# Editing a nanobody against a Klebsiella DUF551 domain-containing protein

The target, a DUF551 domain-containing protein: MPGKWIPVSEQMPVEFEAVIAFDGDQVYGEAMYSSGDGFTIDGYDPCDRVQLQSVTHWMPLPAAPEEVKGE

The starting nanobody: QVQLQESGGGLVQAGGSLKLSCTASGLTSPPSRMGWFRQIARKKREFVASIDWIGGTTNYLDSVKGRFIISRDDAKNTLYLQMNSLKPEDTAVYYCAAIVSYSRGSRRYFSYYWGQGTQVTVSS

Here is the predicted structure of the unmutated complex.
């Protein structure tokens, strides 16, 4: 299991952290957390952010893969 | 048309201080929050500090707590960031942001407005 789901009842992300969020139904790979806004995703139309209503779990984004430099 | 204009950046030695300002114009409704973010080249913007418009609650990135102070002057429609005990790690372009919330249907939306940024460089 590359990531671990964190219940919102146990811990919240830091302010403006990009996260993966789960709302009981769908997984959102590009969510963001802020204490004032809750969890948000891109609204697309309009191009504002929209609040997710029922996020129950989240996890940090995985780190980028380590790139091997050519020699 | 919403415009945010930062000022106050520059070159300062480690341990020094700078005060950033951000003047907002063109907002059709008050922001719910304003804040400061910073960006080092080729990295994502990093949250630095925010202030709620109602109640004045502040939040800070852990590494700047006790060194940076966010404040506002409603009469001048201006947001400030007092940066003390500056470190080379604080070197970045600093952006002012205004967040305006609204509802449409049963969903809440947030418009983010950004300034052009002001460079802060802290030399050792």
């Amino acid at each position: 299991m590359p990531g671990k789901w964190i219940p919102v009842s146990e811990q919240m992300p830091v302010e403006f952290e990009a996260v993966i969020a789960f709302d009981g139904d769908q997984v959102y790979g590009e969510a963001m957390y802020s204490s004032g806004d809750g969890f948000t995703i891109d609204g697309y139309d309009p191009c504002d952010r929209v609040q997710l209503q029922s996020v129950t779990h989240w996890m940090p984004l995985p780190a980028a893969p380590e790139e091997v430099k050519g020699e | 048309q919403v415009q945010l204009q930062e000022s106050g950046g520059g070159l300062v030695q480690a341990g020094g201080s700078l005060k950033l300002s951000c003047t907002a114009s063109g907002l059709t409704s008050p922001p719910s929050r304003m804040g400061w973010f910073r960006q080092i080249a080729r990295k994502k913007r990093e949250f630095v500090a925010s202030i709620d418009w109602i109640g004045g609650t502040t939040n800070y990135l852990d590494s700047v707590k006790g060194r940076f102070i966010i404040s506002r002057d409603d009469a001048k429609n201006t947001l400030y960031l007092q940066m003390n005990s500056l470190k080379p790690e604080d070197t970045a372009v600093y952006y002012c942001a205004a967040i305006v919330s609204y509802s449409r249907g049963s969903r809440r939306y947030f418009s983010y407005y950004w300034g052009q940024g002001t460079q802060v460089t802290v030399s050792s």

The site combines exposed hydrophobic residues, Phe16 and Val50, with acidic Glu15, Asp37 and Asp48 and basic Arg49. The nanobody's third binding loop, CDR3, pairs with the backbone of target Arg49 and Gln51, while CDR1, CDR2 and the framework gather around target Glu15 and Phe16. Numbering is sequential along each chain. All structures and outcomes here are computed predictions, untested by experiment.

Each design is compared with the best so far, called the reference.

## Arginine 108 to methionine

In CDR3, Arg108 lies against target Gln51, their backbones hydrogen-bonded. How would methionine change the interaction?

Likely not at all, by prediction, so the reference stands. Both contacts survive, and backbone pairing presumably needs no arginine.

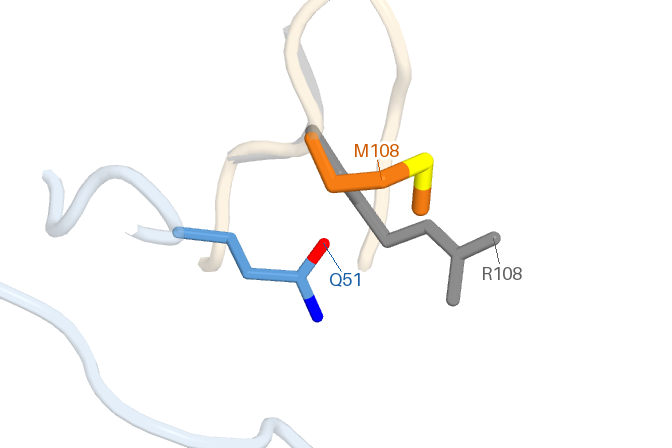
Arginine 108 (gray) to methionine (orange), with target Gln51 (blue). Dashes in these pictures mark polar contacts in a single prediction; only those that persist from model to model count as bonds in the text.

## Serine 111 to arginine

Ser111 of CDR3 hydrogen-bonds to target Asp48. What verdict would you give arginine?

Favourable: predicted binding goes up, and this becomes the reference. Arg111 forms salt bridges with target Asp45 and Asp48 and touches Cys47, whose backbone now bonds to binder Tyr112. Matching this acidic patch probably outweighs some packing lost elsewhere.

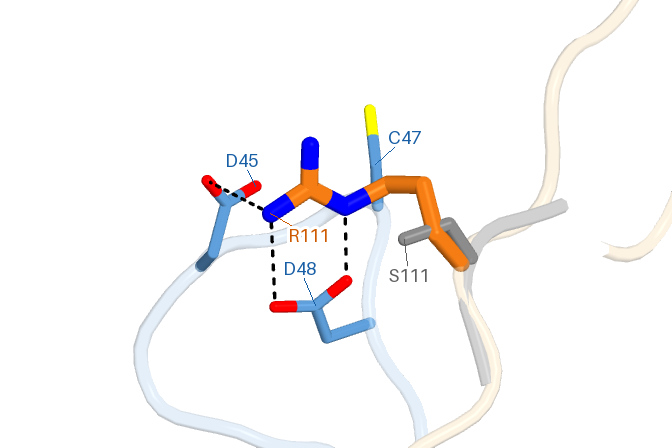
Serine 111 to arginine, with target Asp45, Cys47 and Asp48.

## Tyrosine 102 to lysine

CDR3's Tyr102 rests on target Asp48 and hydrogen-bonds to it. Does lysine make a weaker or stronger partner?

Weaker, the prediction suggests. Lys102 finds no lasting contact, and binder Arg107 leaves target Val50. A positive charge apparently cannot replace the well-placed ring and hydroxyl.

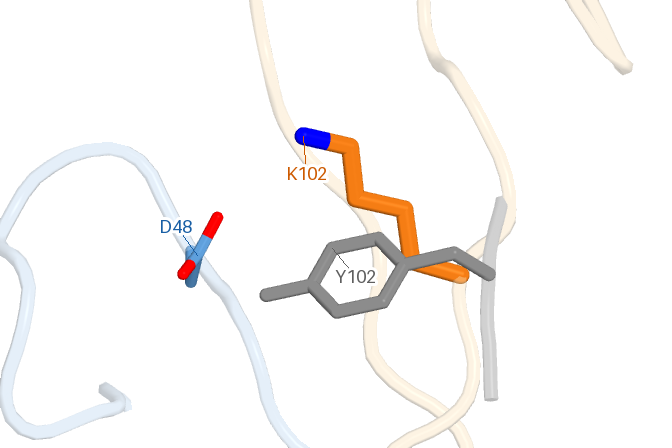
Tyrosine 102 to lysine, with target Asp48.

## Tyrosine 112 to methionine

Tyr112 in CDR3 touches target Phe16 and Arg49 and hydrogen-bonds to Asp37 and the Cys47 backbone. Would methionine hurt binding?

Yes, it is predicted to hurt badly. No reliable bound arrangement emerges, so we can only infer that methionine lacks a polar interaction needed here.

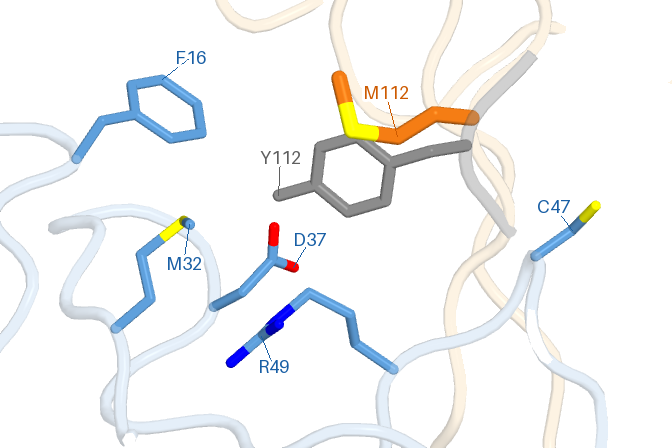
Tyrosine 112 to methionine, with target Phe16, Asp37 and Arg49.

## Tyrosine 109 to arginine

Tyr109 of CDR3 leans on target Val50. Should we consider arginine a downgrade?

Yes, a predicted downgrade. Arg109 still reaches Val50, but binder Arg111 loses its packing against target Asp48. A ring may suit the hydrophobic valine better than a flexible, charged chain.

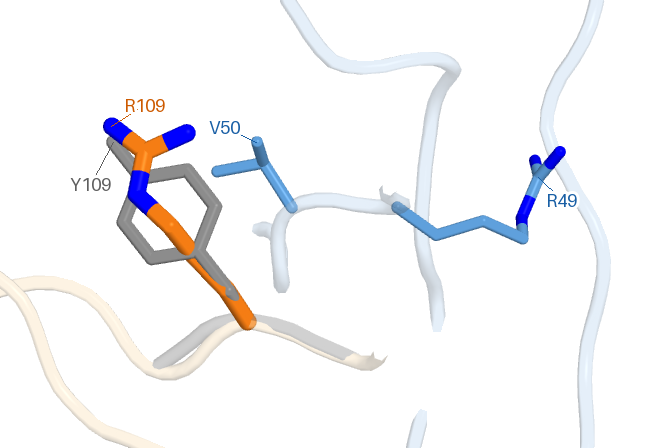
Tyrosine 109 to arginine, with target Arg49 and Val50.

## Tyrosine 112 to lysine

The reference still has Tyr112 among target Phe16, Asp37, Cys47 and Arg49. What would lysine do to the interaction?

It is expected to weaken it greatly. The nanobody cannot be placed with confidence; perhaps lysine's charge is unwelcome beside Arg49.

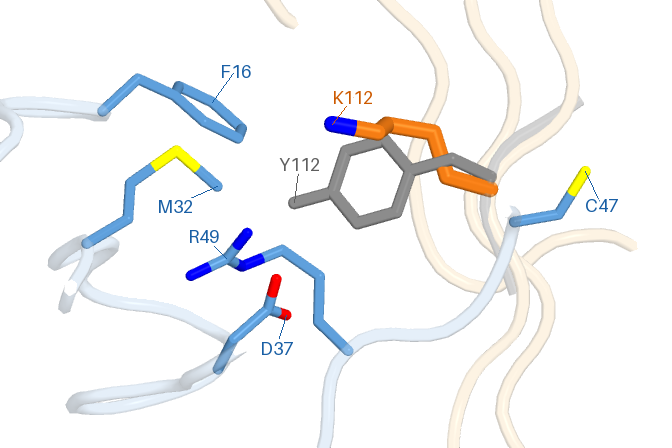
Tyrosine 112 to lysine, with target Phe16, Asp37 and Arg49.

## Arginine 107 to lysine

CDR3's Arg107 sits against target Val50. How would you judge lysine?

Neutral: computed binding is flat, and arginine stays. Lysine keeps the contact, plausibly because both offer a long hydrocarbon stem.

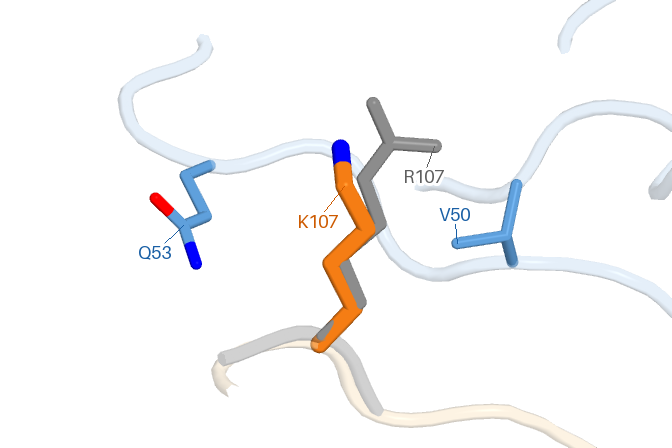
Arginine 107 to lysine, with target Val50 and Gln53.

## Serine 106 to asparagine, tyrosine 109 to threonine, arginine 111 to glutamine

Within CDR3, the Ser106 backbone bonds to target Gln53, Tyr109 touches target Val50, and Arg111 pairs with target Asp45 and Asp48. Is the edited design a weaker or stronger partner?

Far weaker, as modelled, with no dependable complex. Losing the salt bridges may contribute, but the edits' effects cannot be separated.

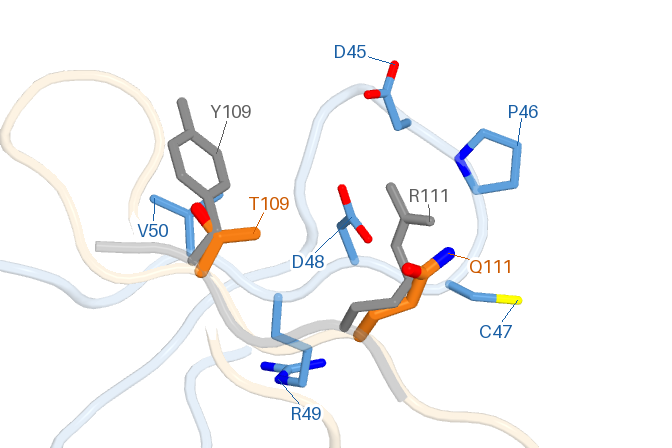
Arginine 111 to glutamine and tyrosine 109 to threonine, with target Asp45, Asp48 and Val50.

## Phenylalanine 110 to leucine

Phe110 of CDR3 covers target Asp37 and Thr40 and pairs with the Arg49 backbone. Would leucine loosen the nanobody's hold?

Yes, severely, in the prediction, which finds no convincing placement. Leucine is also hydrophobic, so the ring's flat shape and size probably matter.

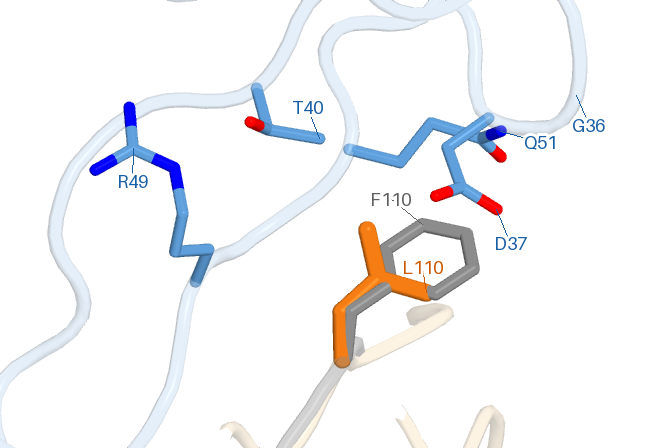
Phenylalanine 110 to leucine, with target Asp37, Thr40 and Arg49.

## Tyrosine 102 to histidine, arginine 108 to tyrosine, phenylalanine 110 to histidine

These CDR3 residues meet, respectively, target Asp48, Gln51 and the surface around Thr40. Is replacing them together a downgrade?

Yes, a large predicted one, leaving the binding geometry uncertain. The smaller, more polar ring at 110 is a suspect, though no edit is isolated.

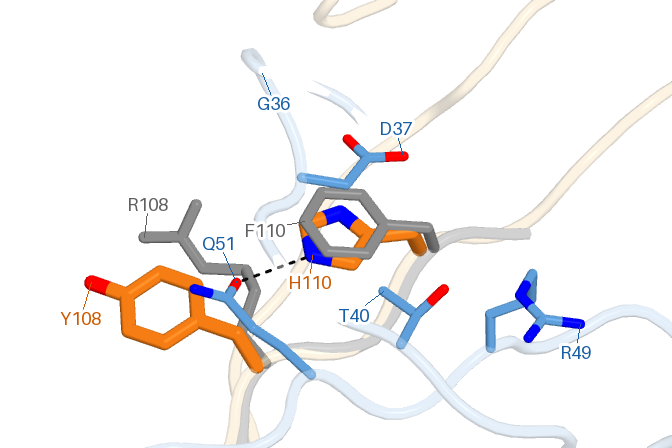
Phenylalanine 110 to histidine and arginine 108 to tyrosine, with target Asp37, Thr40 and Gln51.

## Tyrosine 112 to aspartate

Binder Tyr112 lies against target Phe16 and Arg49 and bonds to Asp37 and Cys47. How would aspartate change the interaction?

It is predicted to strengthen it, giving a new reference. Asp112 gives up tyrosine's other contacts but forms a salt bridge with Arg49, which neither methionine nor lysine can offer and which likely explains the gain. Nearby, binder Tyr109 reaches target Pro46 and binder Phe110 settles against Arg49, while binder Arg111 releases target Asp45 and Cys47.

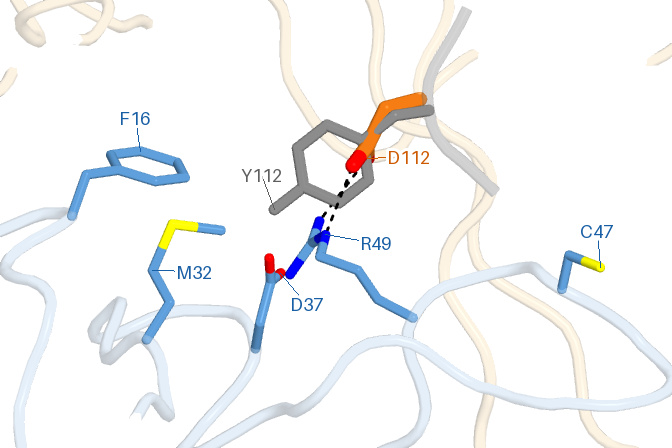
Tyrosine 112 to aspartate, with target Phe16, Asp37 and Arg49.

## Arginine 33 to glutamine, serine 50 to asparagine, threonine 57 to arginine

CDR1's Arg33 forms salt bridges with target Glu15 and Asp37, bonds to Ser34, and touches Phe16 and Gly36. In CDR2, Ser50 grazes target Glu15 and Thr57 has no stable partner. What is your verdict on these edits?

Favourable: modelled binding rises, and all three enter the reference. Gln33 stays on Phe16 and hydrogen-bonds to Ser34 and Asp37. Asn50 bonds to Glu15, while binder Arg57 and Asn59 bond to target Ser35. This wider network may repay the lost salt bridges, but credit belongs to the set.

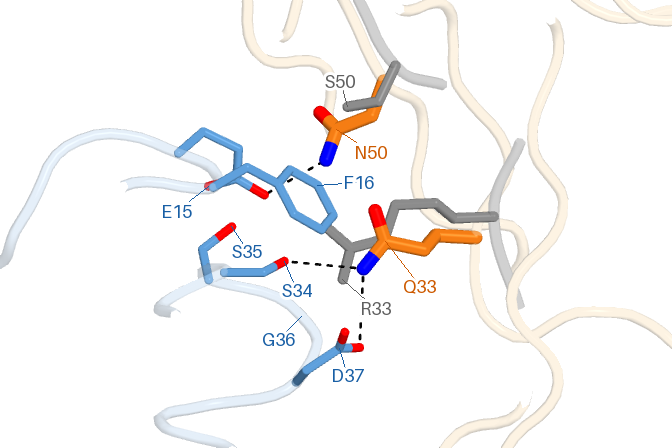
Arginine 33 to glutamine and serine 50 to asparagine, with target Glu15, Phe16, Ser34 and Asp37.

## Tyrosine 102 to serine, phenylalanine 110 to tyrosine, arginine 111 to tyrosine

Binder Tyr102 and Arg111 hold target Asp48, while binder Phe110 lies across target Asp37, Thr40 and Arg49. Do these edits make a weaker or stronger partner?

Much weaker, it appears from the prediction, which yields no trustworthy complex. Disturbing both partners of Asp48 could be responsible, as could the hydroxyl added at 110.

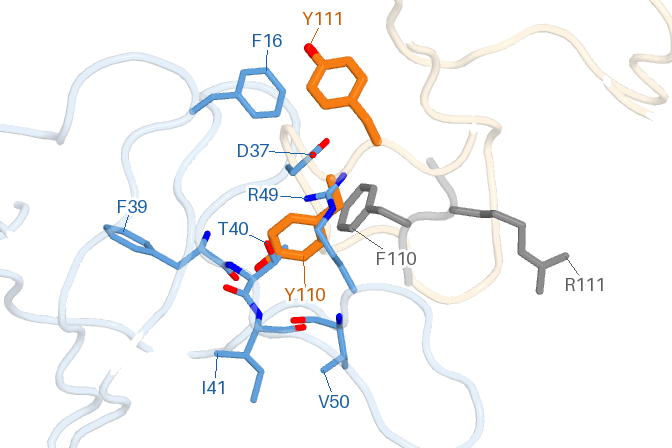
Phenylalanine 110 to tyrosine and arginine 111 to tyrosine, with target Asp37, Thr40 and Arg49.

## Aspartate 112 to asparagine

Binder Asp112 has a salt bridge to target Arg49. Would asparagine hurt?

Yes, expected binding falls sharply. Asn112 only brushes target Cys47 and Arg49, and the packing gained with aspartate disappears, although binder Arg111 regains target Asp45. Since asparagine is nearly the same size, charge is the likely difference.

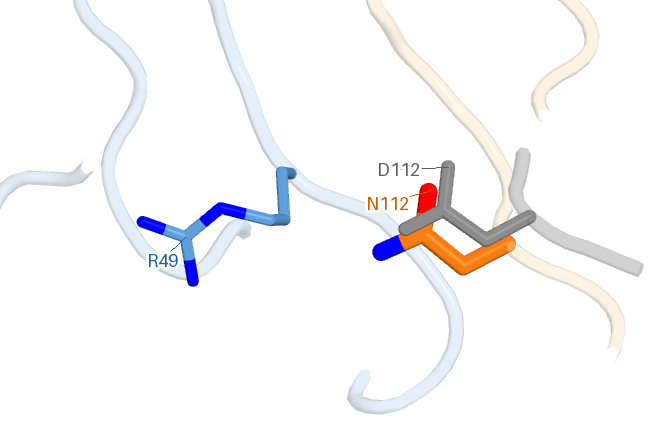
Aspartate 112 to asparagine, with target Arg49.

## Asparagine 59 to arginine, arginine 104 to isoleucine, phenylalanine 110 to tyrosine

CDR2's Asn59 contacts target Glu15 and Ser35. In CDR3, Arg104 skims target Pro46, and Phe110 covers target Asp37, Thr40 and Arg49. Should this design count as a downgrade?

Yes, a steep one, as computed. Yet Arg59 adds a salt bridge to Glu15, Ile104 rests on Pro46, and Tyr110 bonds to target Gln51 and the Asp37 backbone. These contacts do not explain the loss.

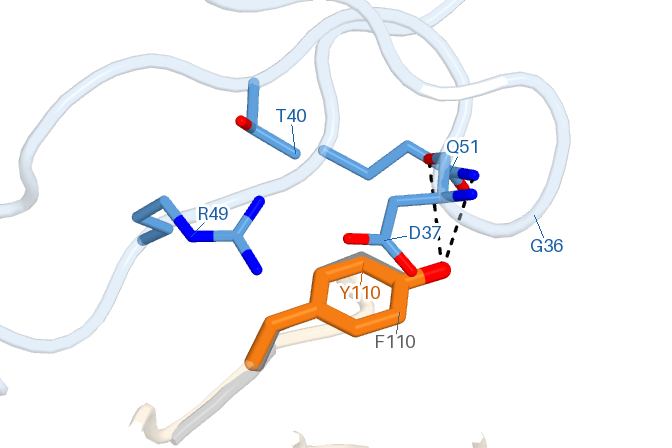
Phenylalanine 110 to tyrosine, with target Asp37, Thr40, Arg49 and Gln51.

## Asparagine 50 to tryptophan

Binder Asn50 touches and hydrogen-bonds to target Glu15. How would tryptophan alter the interaction?

It is predicted to weaken it, so asparagine stays. Trp50 keeps those contacts and reaches target Phe16, but binder Gln33 loses its bond to target Ser34, and binder Asn59 switches its bond from target Ser35 to Glu15. The bulky ring may crowd the polar network.

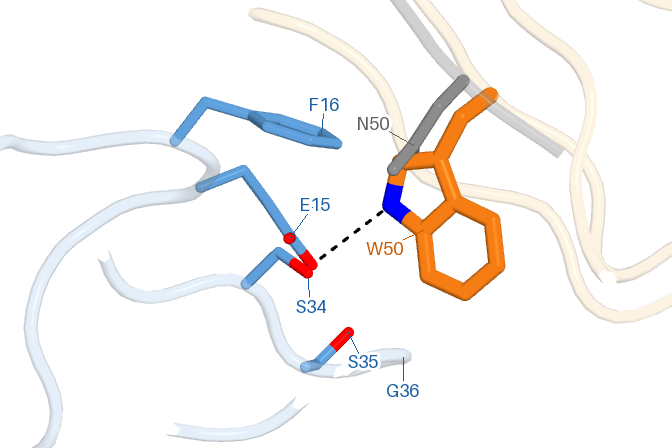
Asparagine 50 to tryptophan, with target Glu15, Phe16, Ser34 and Ser35.

## What this target wants

The best design, predicted to bind far better than the start, carries Gln33, Asn50, Arg57, Arg111 and Asp112: QVQLQESGGGLVQAGGSLKLSCTASGLTSPPSQMGWFRQIARKKREFVANIDWIGGRTNYLDSVKGRFIISRDDAKNTLYLQMNSLKPEDTAVYYCAAIVSYSRGSRRYFRDYWGQGTQVTVSS

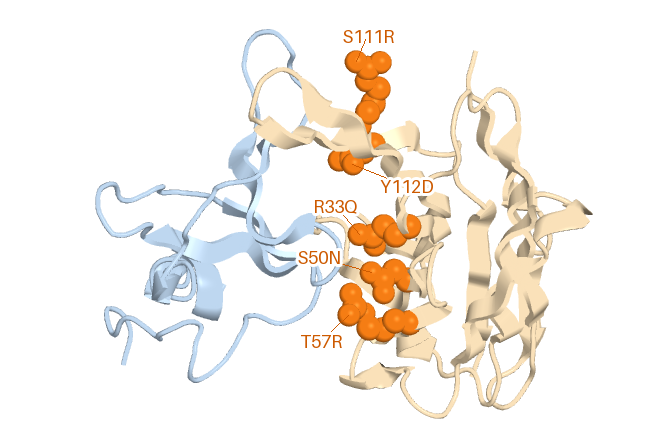
The final complex, with the target pale blue, the binder pale orange and the changed side chains as orange spheres.

The predictions favour a CDR3 that pairs with the target's strand and matches its charges locally: arginine at 111 for target Asp48, and aspartate at 112 for target Arg49. They also favour keeping the binder's aromatic Tyr102, Tyr109 and Phe110, while 107 tolerates lysine and 108 methionine. Around target Phe16, they retain the binder's hydrophobic Phe37, Phe47 and Ile99, never varied here, and prefer the hydrogen-bonding set of Gln33, Asn50 and Arg57 alongside.

They argue against methionine, lysine or asparagine at 112, positive charges replacing the tyrosines at 102 and 109, leucine at 110, and tryptophan at 50. Extra contacts alone do not promise better predicted binding.